# Reading a minibinder's interface with DinB, change by change

Our target was the damage-inducible protein DinB from Acidobacteriota, possibly a single domain of it: MNMFESMLNEFNQEAAVTKKVLERVPVDKLAWKPHPKSMSLGQLALHIATVPGNLAFITQSDVFDASQNNFTPPCPKDTEEINAALEQSILKVEETLKAATEETAQGHWHLMFGDKELMSTPRINVWRSIMLNHWYHHRGQLAVYLRLLDIRVPSIYGPSADENPFS

The starting design was this 70-residue minibinder: QKKPLTRAELRRVLKFMLWFFGIDLPPDDLEGVLEIFVRKVNKAADEKGPDGDDYFATFFEAIDEYYANN

Folding the sequences together gives this model.
């Protein structure tokens, strides 16, 4: 199994788990925050749903110029927006990883703001660190949100207080 | 022949980096981090010239400084 098949298999397994967690998000609590300085439940959930697709998209070319877009925190109006965003992320990640080659993955990706270079790194580093690892971190944050709201937390990588996948 | 980024442009860079790293800040915290980020970017440009900018390192330094003081 080559690296991109392995990464896509990982992503698909993790996306299925992420879908289960996002399905627990109650529409009537989307504006709830655990602290005034924290993301709302809706913001966190939509961010989790969109990050893989956004990172896949901006890494499809050798250069992405951030000056051509405004980046604001998304705020969903309902849970259907969150679910649709995850499905679009899944499609974009599959498209991006299926088209990957060793040359394009190991080639440098350049993040620009106009004529200023903000970052240059092998594309594969963005996929591992931000598209996947950071995504898993946020999903862990969501599990804490669900617990604080007294909502059953699904099993992720092992039993939760509410669910044991081994029994 | 690169011009310094304006404060408005640095706000957009900061917002992109927050989005890129999946960090959401309340508006007041964003303004506080921006003040520090602008200061550090300008200082680096004064001390190291145009080749000395490390926007990602400066971003994390600004976040760390803001929360150390607030």
């Amino acid at each position: 199994m080559n690296m991109f098949e392995s990464m896509l298999n990982e992503f698909n397994q993790e996306a299925a788990v992420t879908k289960k967690v996002l399905e627990r998000v109650p529409v009537d609590k989307l504006a709830w925050k655990p602290h005034p300085k924290s993301m709302s439940l809706g913001q966190l959930a939509l961010h989790i749903a969109t990050v893989p697709g956004n990172l896949a998209f901006i890494t499809q070319s050798d250069v992405f110029d951030a000056s051509q877009n405004n980046f604001t925190p998304p705020c969903p109006k309902d849970t259907e927006e969150i679910n649709a965003a995850l499905e679009q992320s899944i499609l974009k990640v599959e498209e991006t990883l299926k088209a990957a080659t060793e040359e394009t993955a190991q080639g440098h990706w350049h993040l620009m703001f106009g004529d200023k270079e903000l970052m240059s790194t092998p594309r594969i580093n963005v996929w591992r660190s931000i598209m996947l690892n950071h995504w898993y971190h946020h999903r862990g944050q969501l599990a804490v949100y669900l617990r604080l709201l007294d909502i059953r937390v699904p099993s992720i990588y092992g039993p939760s207080a509410d669910e044991n996948p081994f029994s | 022949q690169k011009k310094p980024l304006t404060r408005a442009e640095l706000r957009r860079v900061l917002k992109f980096m927050l989005w890129f790293f999946g960090i959401d800040l309340p508006p007041d915290d964003l303004e506080g981090v921006l003040e520090i980020f602008v200061r550090k970017v300008n200082k680096a440009a004064d001390e190291k010239g145009p080749d000395g900018d490390d926007y990602f390192a400066t971003f994390f330094e600004a976040i760390d400084e803001y929360y150390a003081n607030n």

Let's begin with the site. The binder's first helix lay across a largely nonpolar surface, formed by the target's helical residues L55, I58, V126 and I130 and its strand residues F64, W109, L111, F113, L118 and M119. The loop after that helix reached toward target K37, M39 and H47, while the binder's N-terminal loop and third helix met the region from L111 to M119.

Each round ranked a variant against the current lead, the best design up to that point. Every structure and every shift in binding described here was computed, and none was measured.

## Round 1: F20Y

F20Y, in the binder's first helix, was predicted to be harmless. The phenylalanine had nestled among target L55, I58, W109, M119, V126 and I130, whereas tyrosine, with its added hydroxyl, kept only L55 and I130. You might expect a penalty for that, and the contacts don't explain its absence. With no gain either, the starting design remained the current lead.

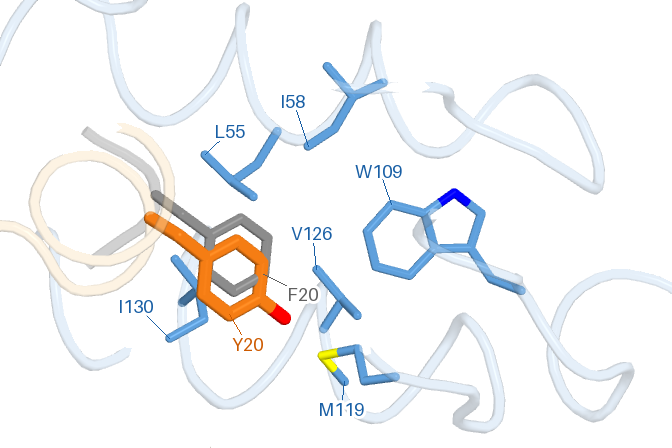
F20Y beside target L55, I58, W109, M119, V126 and I130, with the old side chain in gray, the new one in orange and target residues in blue. Only one of the repeated predictions is pictured each time, with dashes for its possible hydrogen bonds; only those that persist from model to model count as bonds in the text.

## Round 2: W19M

One position earlier, W19M made the modelled interface deteriorate. Tryptophan had covered target N54, I58 and F71; methionine lay against F71, T72 and P73 instead. Binder F20 also lost target I58. A flexible chain probably could not replace the broad ring, even though binder D24 gained a salt bridge to target K33.

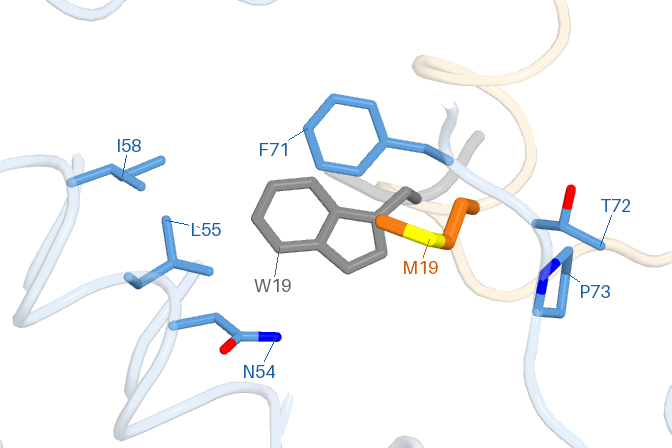
W19M with target N54, L55, I58, F71, T72 and P73.

## Round 3: V13F

With V13F, also in the first helix, the design was less likely to bind, by the model. Valine had fitted against target F113 and L118. The variant could not be placed reliably on the target, so we have no new contacts to read, though crowding by the larger ring is a reasonable guess.

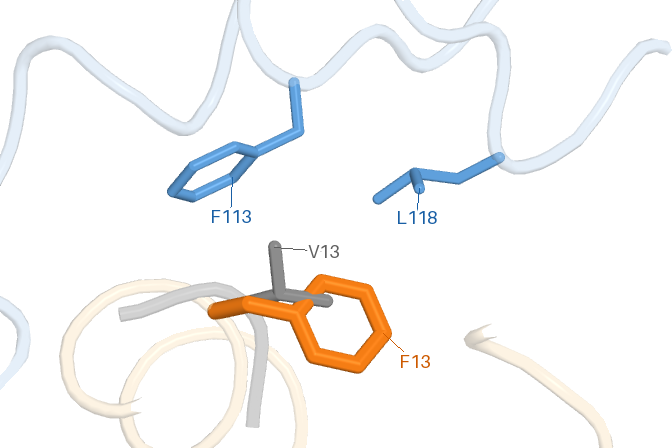
V13F with target F113 and L118.

## Round 4: F20N/D29P

The pair F20N/D29P was predicted to be tolerated, ranking about level with the current lead, and was not kept. Asparagine only grazed target N54, L55, I130 and H134, and proline in the second helix gave up a faint contact with target K37. The binder shifted, bringing its W19 against target L46 and H47, which may have offset the lost packing.

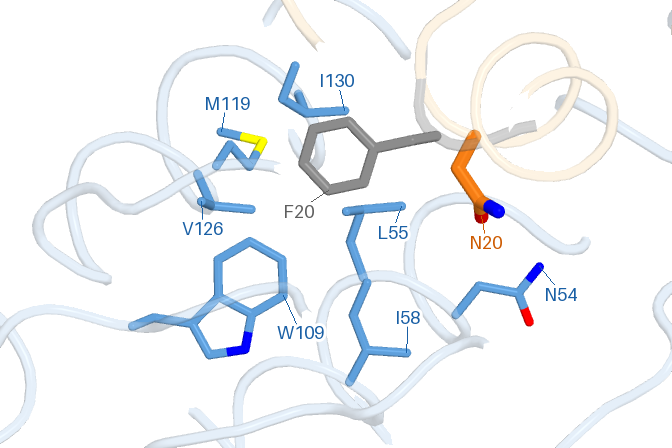
F20N among target N54, L55, I58, W109, M119, V126 and I130.

## Round 5: F16Y

F16Y, in the first helix, was predicted to be harmful. The original ring sat among target F64, A66, F71 and L111, and with tyrosine no dependable bound arrangement emerged. A buried hydroxyl needs a hydrogen-bond partner, and those nonpolar side chains presumably left it without one.

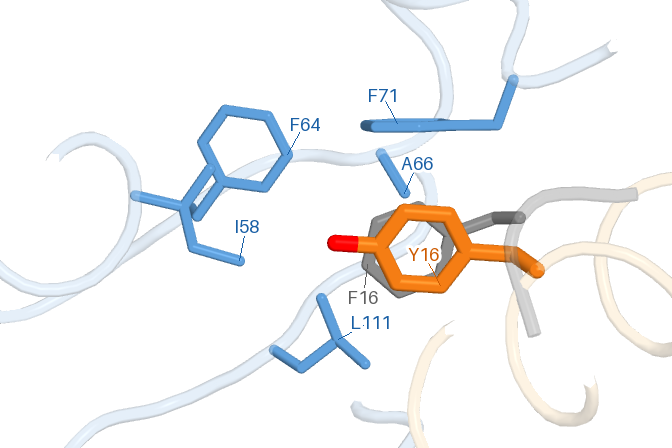
F16Y with target I58, F64, A66, F71 and L111.

## Round 6: L5F

The modelled interface improved with L5F, in the binder's N-terminal loop, and this variant became the current lead. Phenylalanine touched the same target residues as leucine, F113 and K116, but its flat face may have fitted them better. Elsewhere, the backbone of binder F21 gained a hydrogen bond to target H138, while binder F20 lost target I58.

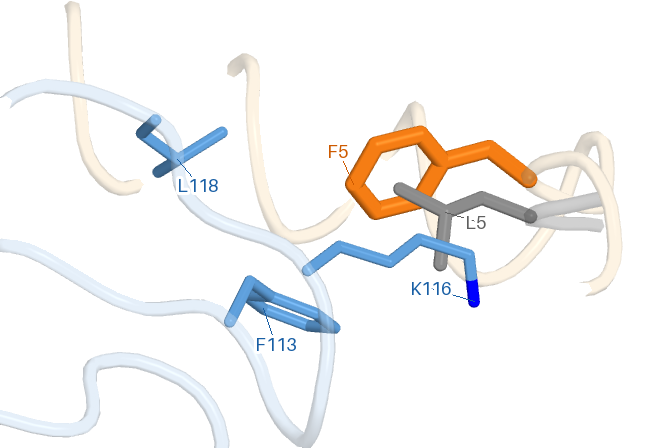
L5F with target F113, K116 and L118.

## Round 7: W19H

Back in the first helix, W19H was predicted to be damaging. In the current lead, tryptophan reached target N54 and F71; histidine held only F71, and binder E9 came away from target F113. Taken with the methionine result, this suggests that the position needed tryptophan's broad surface, beyond simply being aromatic.

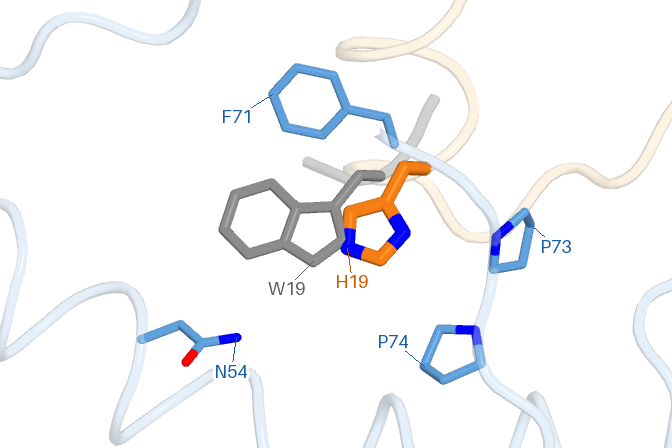
W19H with target N54, F71, P73 and P74.

## Round 8: F5D

F5D left the design less likely to bind, by the model. Where the loop's phenylalanine had rested on target F113 and K116, aspartate made no lasting contact. Binder E9 also lost target F113, and binder W19 lost target N54. A short, charged side chain seemed a poor substitute for nonpolar cover.

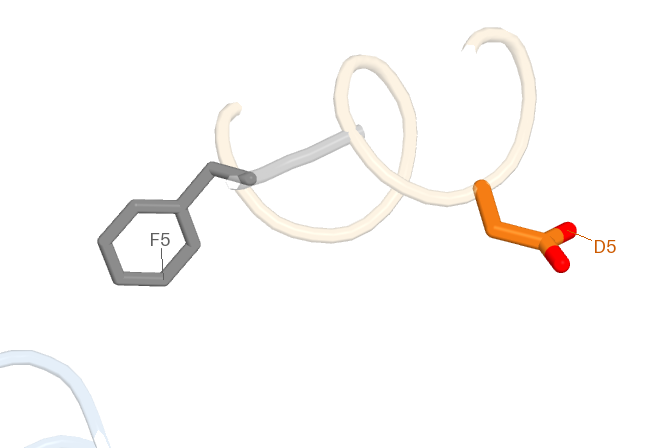
F5D, with the old binder laid onto the new pose.

## Round 9: F5D/R12L

When that change came with another, as F5D/R12L, the modelled interface deteriorated. This time aspartate formed a salt bridge with target K116, though it still missed F113. In the first helix, leucine kept arginine's contact with target F113 but lost its hydrogen bond to the S67 backbone. The salt bridge did not rescue the pair, and leucine's own effect was not isolated.

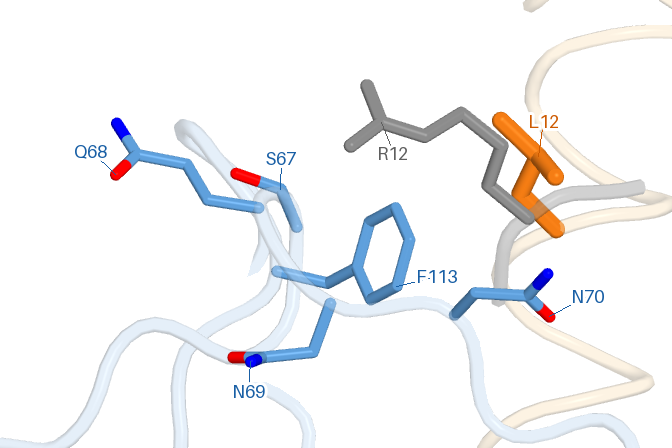
R12L with target S67, Q68, N69, N70 and F113.

## Round 10: G22N

In the loop after the first helix, G22N was predicted to be harmful. Glycine had only brushed target M39, H47, H134 and H138. Asparagine pressed against M39 and H47 and hydrogen-bonded to the target's Q43 backbone, so the contacts alone don't account for the result. Perhaps the turn relied on glycine's backbone freedom.

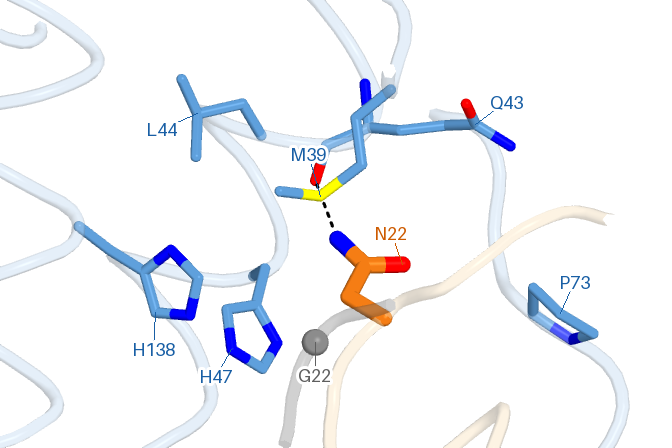
G22N with target M39, Q43, H47 and H138.

## Round 11: Y55W

Y55W, in the binder's third helix, was predicted to be damaging. Like tyrosine, tryptophan leaned on target L118, and it added a hydrogen bond to that residue's backbone. Binder D24 also gained target Q43. Nothing there explains the decline, a reminder that extra contacts need not mean better predicted binding.

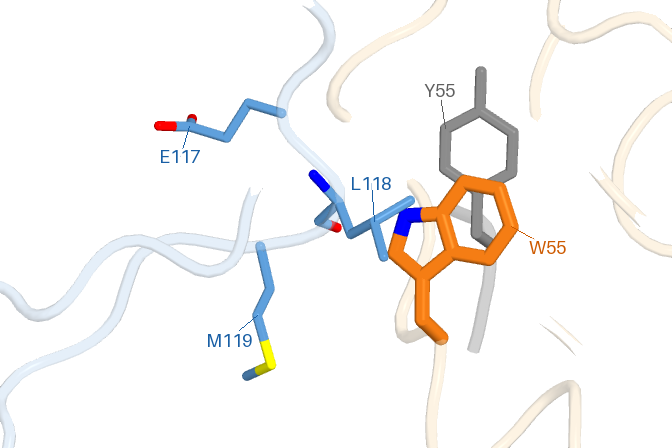
Y55W with target E117, L118 and M119.

## Round 12: E9Q

Removing a charge from the first helix with E9Q was predicted to be harmless, and the current lead stayed as it was. Glutamine preserved glutamate's packing against target F113 but gave up its salt bridge to target K116. That bridge apparently contributed little, as often happens when water competes for the charges.

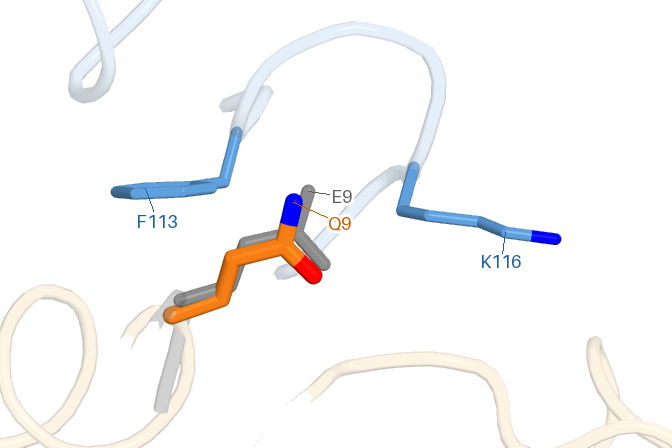
E9Q with target F113 and K116.

## Round 13: R12W/W19Q

With R12W/W19Q, the design was far less likely to bind, by the model. Arginine had engaged target S67 and F113, and the original tryptophan target N54 and F71. The variant found no trustworthy placement. Disturbing both parts of the first helix may have been too much, but we cannot divide the blame.

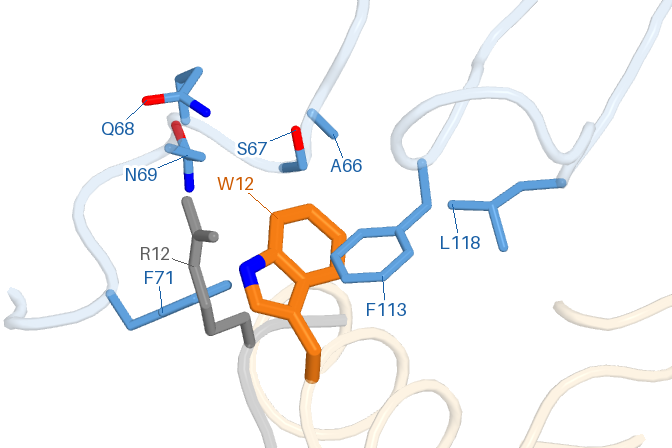
R12W with target A66, S67, N69, F71 and F113.

## Round 14: F16R

The modelled interface deteriorated sharply with F16R. Phenylalanine had been seated against target A66, F71 and L111, and the arginine variant's position on the target was uncertain. Burying a charge is usually costlier than burying a hydroxyl, which would fit this large setback and the more moderate one with tyrosine.

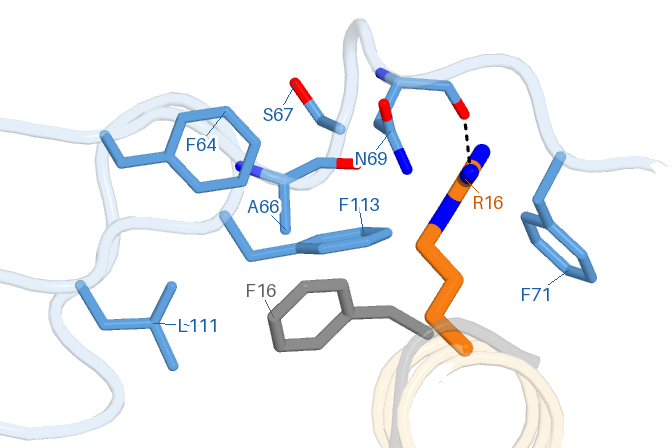
F16R with target F64, A66, F71, L111 and F113.

## Round 15: K2S/F56I

K2S/F56I was predicted to be advantageous, and both changes joined L5F in the current lead. Near the N-terminus, lysine had scarcely reached target D115; serine hydrogen-bonded to it and touched K116. In the third helix, isoleucine kept target M119 but released L111 and L118.

Meanwhile, binder F16, M17 and W19 gained target F64, L118 and L55, respectively, although binder F21 lost its bond to target H138 and binder Y67 left target K37. The smaller side chain at 56 may have let the first helix settle, but neither change was tested alone.

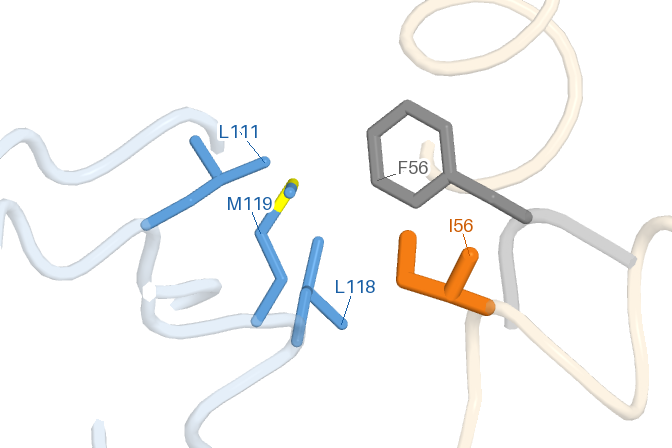
F56I with target L111, L118 and M119.

## Round 16: D24Y

D24Y, in the loop after the first helix, was predicted to be helpful and was carried forward. Aspartate had merely skimmed target M39, whereas tyrosine lay along K37, S38 and M39. Binder D29 gained a salt bridge to target K37, while binder F21 lost target I130. The ring probably offered this target loop a packing surface that aspartate lacked.

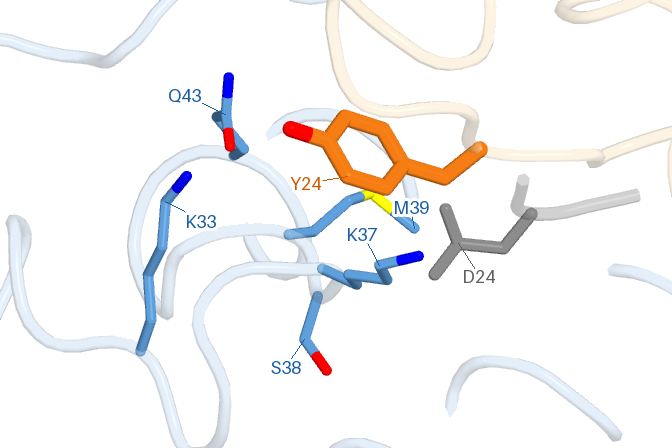
D24Y with target K33, K37, S38, M39 and Q43.

## The design with K2S/L5F/D24Y/F56I

The best design of the series was this one: QSKPFTRAELRRVLKFMLWFFGIYLPPDDLEGVLEIFVRKVNKAADEKGPDGDDYIATFFEAIDEYYANN

By the model, it was far more likely to bind than the start, and its interface was predicted with confidence.

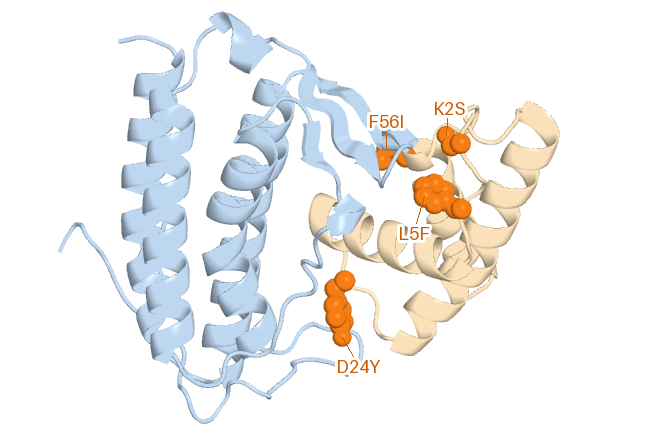
The whole final complex, with the target in pale blue, the binder in pale orange and side chains that differ from the start as orange spheres.

## What this target wants from a binder

So what did the predictions favor? At the centre was a helix with a nonpolar face: compact V13 against target F113 and L118, F16 among target F64, A66, F71 and L111, and broad W19 across target N54, L55, I58 and F71. Binder F20 also packed widely, yet tyrosine was tolerated there, as was asparagine alongside D29P. The charge on binder E9 seemed dispensable.

Around that helix, the predictions favored aromatic loop residues, with binder F5 on target F113 and K116, and binder Y24 along target K37 to M39. Serine at binder position 2 and isoleucine at 56 were favored as a pair. Binder R12, which reached the target's S67 backbone, was replaced only in combinations, so its importance remained uncertain.

As for what to avoid in the binder, the predictions argued against a hydroxyl or especially a charge at 16, smaller side chains at 19, extra bulk at 13 or 55, aspartate at 5, and asparagine in place of glycine at 22.